# Tuning a minibinder against a bacterial acetyltransferase

The target is a bacterial GCN5-related N-acetyltransferase.

Target sequence: MTAFTIEKLARHHPVEDFDCGEEALNRFLVRFAFPNQQANASQTYVGLAESRLIGFYTLVVSEVAYDEAPERLKKGLARYPVPLMLLARLAVSQMWQGQGAGAGLLKDAMRRTVQAADIGGIRALAAHAKDETARAFYDHFGFIPSPTDPLHLFVLTKDLQQMMRNTMPSSGTK

Starting binder sequence: MSDEPIYLNEDQMWGLEFGIFMSELNLRTVEREHKKGEISDKEFRKLYRKYSKKLRDLKKIYKRARLR

The two are predicted to dock like this:
Amino acid sequence: MTAFTIEKLARHHPVEDFDCGEEALNRFLVRFAFPNQQANASQTYVGLAESRLIGFYTLVVSEVAYDEAPERLKKGLARYPVPLMLLARLAVSQMWQGQGAGAGLLKDAMRRTVQAADIGGIRALAAHAKDETARAFYDHFGFIPSPTDPLHLFVLTKDLQQMMRNTMPSSGTK
Amino acid sequence: MSDEPIYLNEDQMWGLEFGIFMSELNLRTVEREHKKGEISDKEFRKLYRKYSKKLRDLKKIYKRARLR
């Protein structure tokens, strides 16, 4: 239903009234997302519908200890930390929740992860769910859990690449 | 309940389709790994049940799904 665009966080974006129902996430967007981006500590992308910020996500280059990774991530790798893109935050405004915005933001994060993986080694996109509701969201999309922490979930870059090839029709859309 | 259309926007539909894709991929992966002896019978049955249930649930919704 809601058509929205996604773009990298910029100074002019209307962050002040954003409310996803989680104060820590609200505060991060309002106070820390842009300064962290200026410092190259993270990159934040915002969903916009008719000048309203409806959601955001944040990406960070990261890693997981070899023994904390699922076997699928480790297959064929030496015993070193496994390189990741971490979806550190994903939030949707309360007013737009339940309308697919979270799926849209996740889709964009996956696309950018695949793009980044063409430049540097990224084995998987990871998410750290704060609670069972968040875990169920990622589980719904087929993320697989860490053997040591069920709230740490992963999807392999190669699986993302395969899905994007299968969903890119020949029509040449832009 | 079971036969009524569910109207979804493009992102919701993509999410449903991606979930189906991943559930099918995870099932094939678990089956392959089990045949190779890379996971135990117990772990195989646990994961196979999980992904099979998820796939059935998503396909049930998908049959009712319509783009609005």

Every structure and every change in binding described here is computed, not measured.

## 1. Position 29

Could swapping T to N at position 29 cost the binder some of its grip on the target?

Result: No, the predicted grip tightens. Both side chains, on the binder's first helix, rest against target R72, but in the mutant, binder E33 also forms a salt bridge with that arginine. Asparagine may suit this spot because it lets the two charges meet. The mutant becomes the baseline, the design on which further swaps are made.

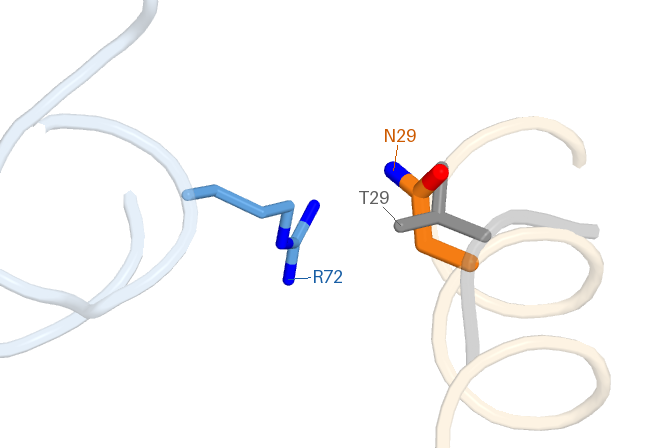
T to N at position 29 beside target R72, with the old side chain gray, the new one orange and the target blue. Dashes in these pictures mark polar contacts in a single prediction; the text goes by what most predictions agree on, which may be fewer bonds.

## 2. Positions 15 and 48

Does the mutant with G to A at position 15 and Y to K at position 48 bind less well than the baseline?

Result: No, it is predicted to bind better. Binder G15 only grazes target A103 and F141, whereas A15 nestles against F141 and hydrogen-bonds through its backbone to target H140. Binder W14 and L58 also gain contact with target F141 and H140, respectively. Position 48, on the second helix, makes no lasting contact either way. Alanine, which adds a methyl group and favors helices, is the likelier contributor, but neither swap is tested alone. Both join the baseline.

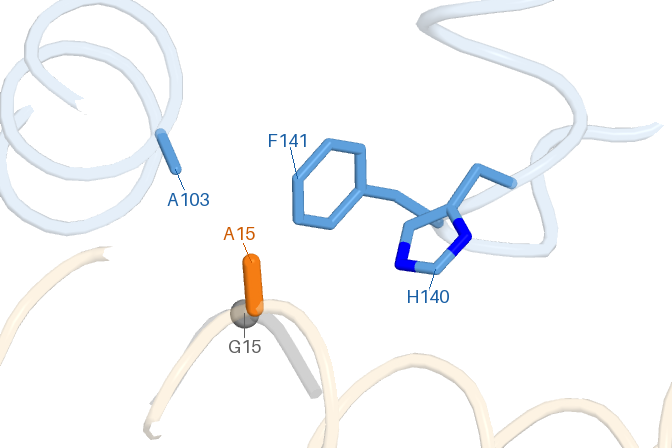
G to A at position 15, with target A103, H140 and F141.

## 3. Position 29

Suppose we drop N to Y at position 29 from the panel. Would we miss a better binder?

Result: No, drop it; predicted binding declines sharply. Tyrosine still leans on target R72, but binder E33 trades its salt bridge with R72 for one with target K75, and binder N26 loses its hydrogen bond to the backbone of target G142. The large ring probably disturbs these polar neighbors.

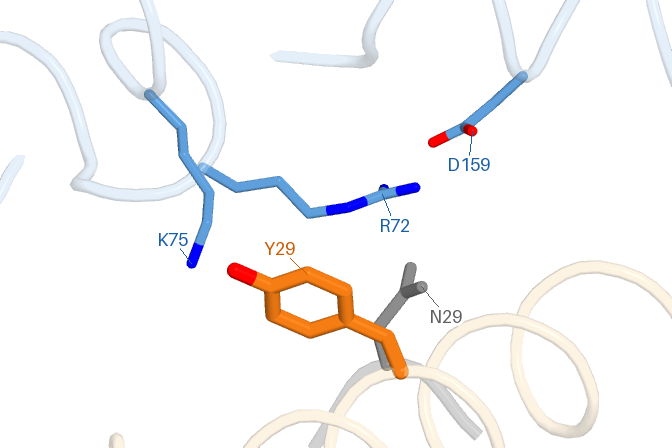
N to Y at position 29, with target R72, K75 and D159.

## 4. Position 15

After A to Y at position 15, does the binder hold the target more or less avidly?

Result: Far less avidly, the prediction suggests. Tyrosine reaches target A103 but gives up alanine's contact with target F141 and its backbone hydrogen bond to target H140. The salt bridge between binder K54 and target D139 also breaks. There seems to be room for a methyl group here but not for a ring, and A15 stays.

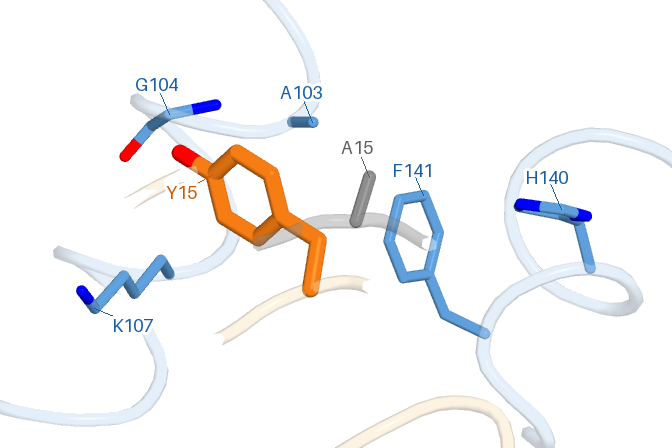
A to Y at position 15, with target A103, K107, H140 and F141.

## 5. Position 62

Can Y to A at position 62 be regarded as beneficial for engaging the target?

Result: No, it is predicted to make little difference. Neither residue at this second-helix position keeps in touch with the target, which probably explains why the ring is dispensable. The baseline keeps Y62.

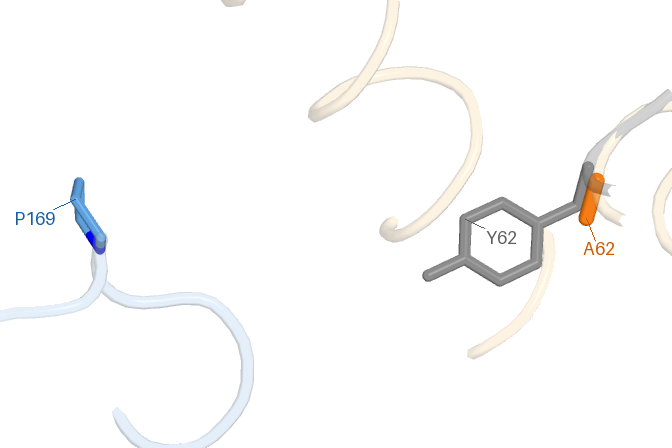
Y to A at position 62, with target P169.

## 6. Positions 16 and 17

How does predicted affinity change with L to K at position 16 and E to D at position 17?

Result: Predicted affinity falls. Binder position 16 only brushes target H140 before and after, and position 17 has no regular partner, so the contacts do not explain the decline. Aspartate's poor fit in helices is one possible cause. Neither swap is kept.

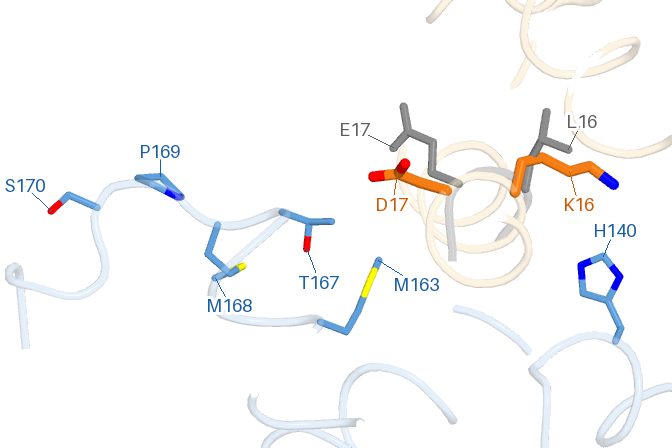
L to K at position 16 and E to D at position 17, with target H140, M163, T167 and M168.

## 7. Position 54

Could K to Y at position 54 weaken the binder's grip?

Result: Yes, the modelled grip loosens. From the second helix, K54 forms a salt bridge with target D139 and a hydrogen bond to its backbone. Tyrosine still hydrogen-bonds to D139 and lies against it and target H140, but it has no positive charge. H140 also loses its links to binder A15 and L58. The new packing apparently cannot repay these losses, so K54 remains.

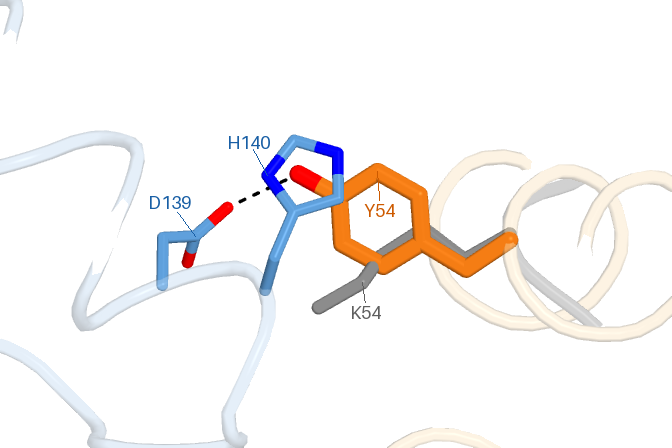
K to Y at position 54, with target D139 and H140.

## 8. Position 14

Does the mutant with W to F at position 14 bind less well than the baseline?

Result: Yes, it is expected to bind less well. Binder W14 spreads across target A103, K107, M110 and F141, while phenylalanine retains only K107. A single ring seems too small to cover this largely nonpolar patch. The baseline keeps tryptophan.

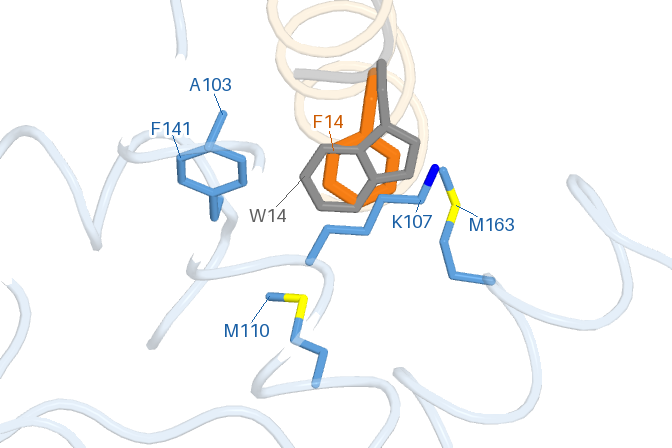
W to F at position 14, with target A103, K107, M110 and F141.

## 9. Position 26

If we pass over N to Y at position 26, do we miss a better binder?

Result: No, leave it out; computed binding declines steeply. Binder N26 uses its small amide to hydrogen-bond to the backbone of target G142. Tyrosine may be too bulky for such a close approach, but the mutant cannot be placed reliably on the target, so its contacts are unknown.

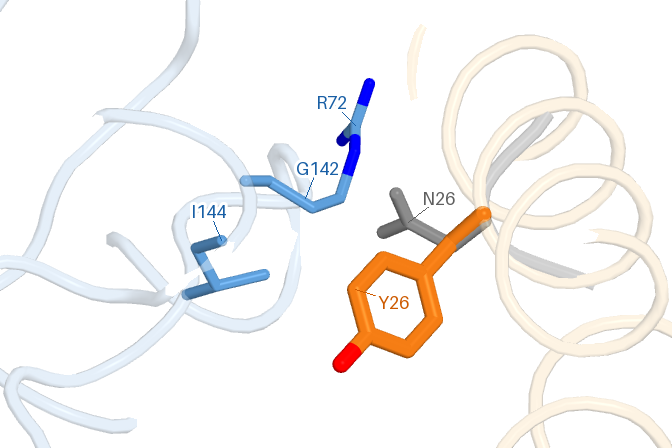
N to Y at position 26, with the mutant laid onto the baseline's pose beside target R72, G142 and I144.

## 10. Positions 12 and 29

After Q to E at position 12 and N to I at position 29, is the target bound more or less avidly?

Result: Much less avidly, according to the prediction. Binder position 12 sits against target Q99 either way, but I29 hardly reaches target R72. As with tyrosine at position 29, binder E33 loses its bridge to R72 and binder N26 its bond to target G142. That repetition suggests asparagine supports this polar network, although the new charge at position 12 could also matter. Both swaps are discarded.

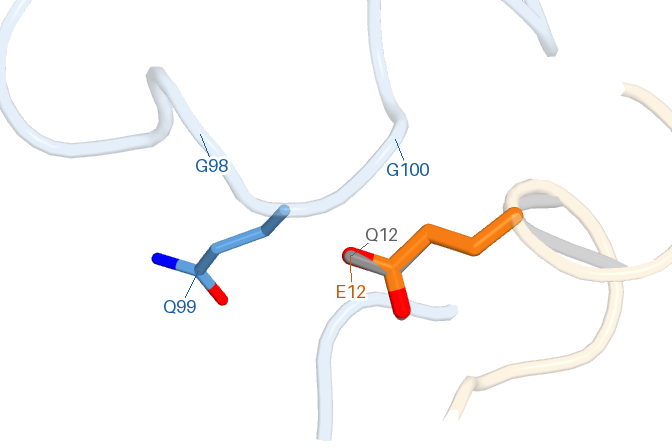
Q to E at position 12, with target G98, Q99 and G100.

## 11. Position 18

Can F to V at position 18 be considered beneficial for target engagement?

Result: Yes, it is predicted to be beneficial. Like F18, valine touches target F141 and M163, but it exchanges target M110 for T167. Binder W14 now meets M163 and hydrogen-bonds to T167, while binder D11 gains a salt bridge with target K107. The smaller side chain may let its neighbors on the first helix settle closer to the target. V18 joins the baseline.

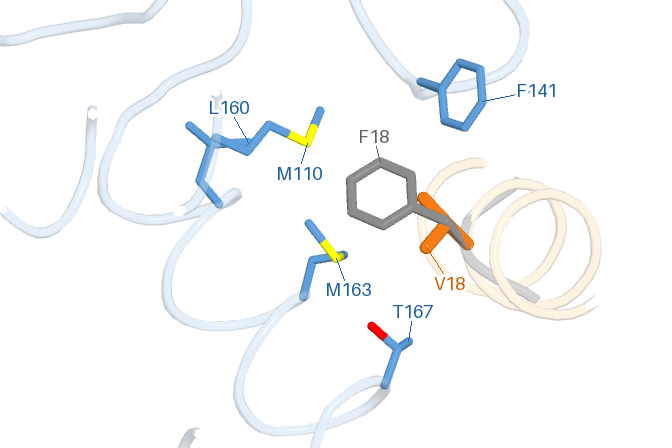
F to V at position 18, with target M110, F141, M163 and T167.

## 12. Position 14

What happens to predicted affinity with W to G at position 14?

Result: Predicted affinity plunges. In this baseline, W14 contacts target A103, K107, M110, F141, M163, T167 and M168. Glycine, with no side chain, merely skims K107, and both the hydrogen bond to T167 and binder D11's bridge to K107 disappear. As the phenylalanine mutant suggests, this patch appears to need a broad ring system. W14 stays.

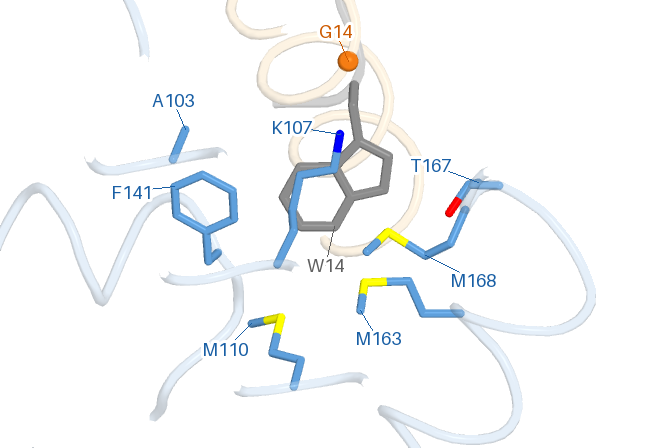
W to G at position 14, with target K107, M110, F141, M163 and T167.

## 13. Positions 11 and 22

Could D to Q at position 11, together with M to T at position 22, cost the binder some grip?

Result: Yes, the computed grip loosens greatly. Neutral Q11 still lies over target G100 and G104 and adds target F4, but forfeits the salt bridge with target K107. Binder T22 gains a hydrogen bond to the backbone of target H140, yet lacks methionine's reach to target F141 and M163. Lost charge pairing, lost nonpolar packing or both could be responsible. The baseline is unchanged.

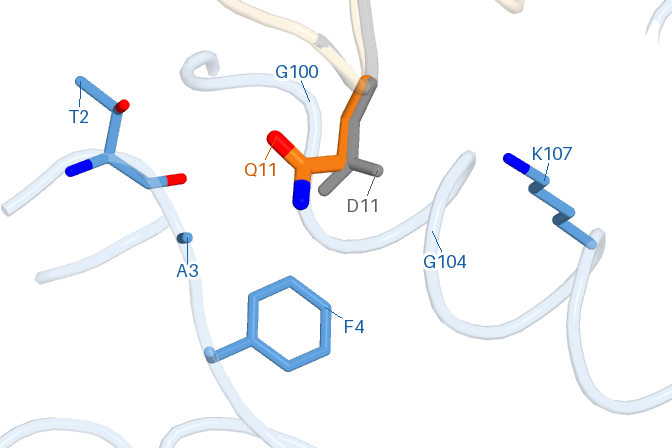
D to Q at position 11, with target F4, G100, G104 and K107.

## 14. Positions 25 and 38

Does the mutant with L to I at position 25 and E to R at position 38 bind less well than the baseline?

Result: Yes, far less well in the prediction. The binder shifts, and position 25 meets target V61 instead of D159. In the binder's loop, E38 pairs with target K75, whereas the positive R38 finds no stable partner. Even distant binder D11 loses its bridge to target K107. Either the charge reversal or isoleucine's branching near the backbone might drive the shift. Neither swap carries forward.

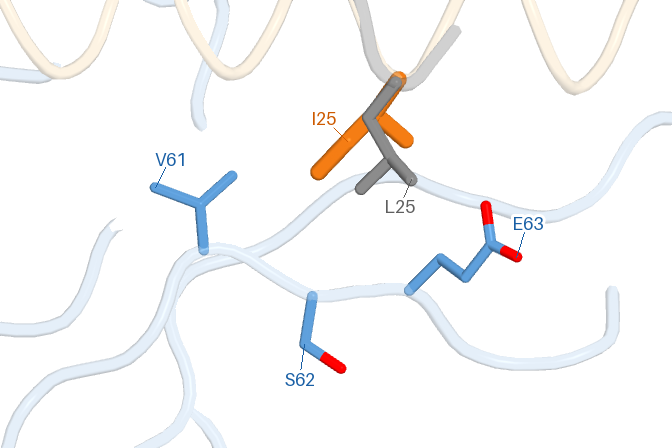
L to I at position 25, with the old binder laid onto the new pose beside target V61, S62 and E63.

## 15. Positions 14 and 21

Would setting aside W to N at position 14 with F to Y at position 21 mean missing a better binder?

Result: No, set the pair aside; predicted binding declines. Binder N14 makes only glancing contacts where tryptophan packs broadly, and binder D11 again loses its bridge to target K107. Binder Y21 preserves phenylalanine's contacts with target Q162, M163, N166 and T167 and adds hydrogen bonds to Q162 and N166. These may soften the loss of tryptophan, but Y21 is never tested alone.

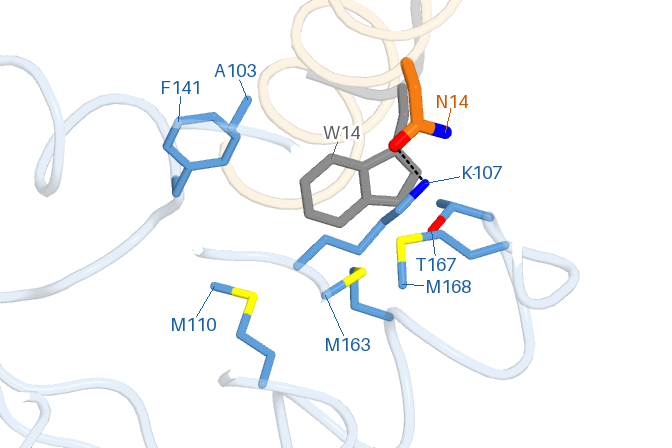
W to N at position 14, with target K107, M110, F141, T167 and M168.

## What this target wants from a binder

The best design is mutant 11, predicted to bind far better than the start. It carries G to A at position 15, F to V at position 18, T to N at position 29 and Y to K at position 48.

Final binder sequence: MSDEPIYLNEDQMWALEVGIFMSELNLRNVEREHKKGEISDKEFRKLKRKYSKKLRDLKKIYKRARLR

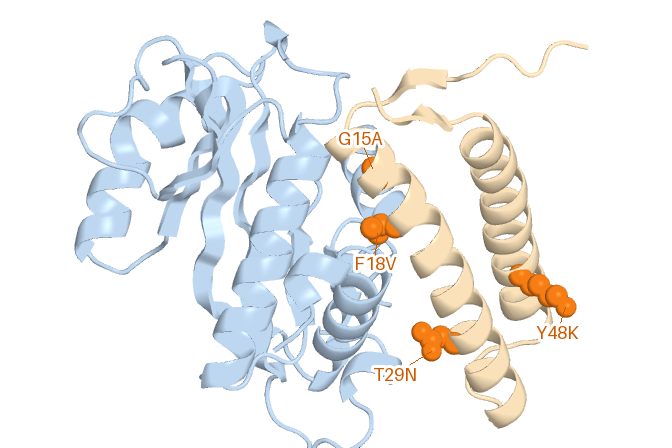
The final complex, with the target pale blue, the binder pale orange and the side chains that differ from the start as orange spheres.

The predictions favor a first helix whose nonpolar side chains are sized to the surface around target F141 and M163: a broad tryptophan at position 14, a small alanine at 15 and a compact valine at 18. Binder F21, M22 and L25 extend this face, though they are changed only in pairs with other positions.

Around that core, the predictions favor complementary charges: binder D11 with target K107, binder E33 with target R72, binder E38 with target K75, and binder K50 and K54 with target D139. Of these, only K54 is tested alone. Small polar asparagines are preferred at binder positions 26 and 29, near target G142 and R72.

For predicted binding, avoid shrinking W14, placing a bulky tyrosine at position 15, 26 or 29, or giving up the lysine at 54. Judge each swap by its neighbors too, since a new contact can come at the price of established ones nearby.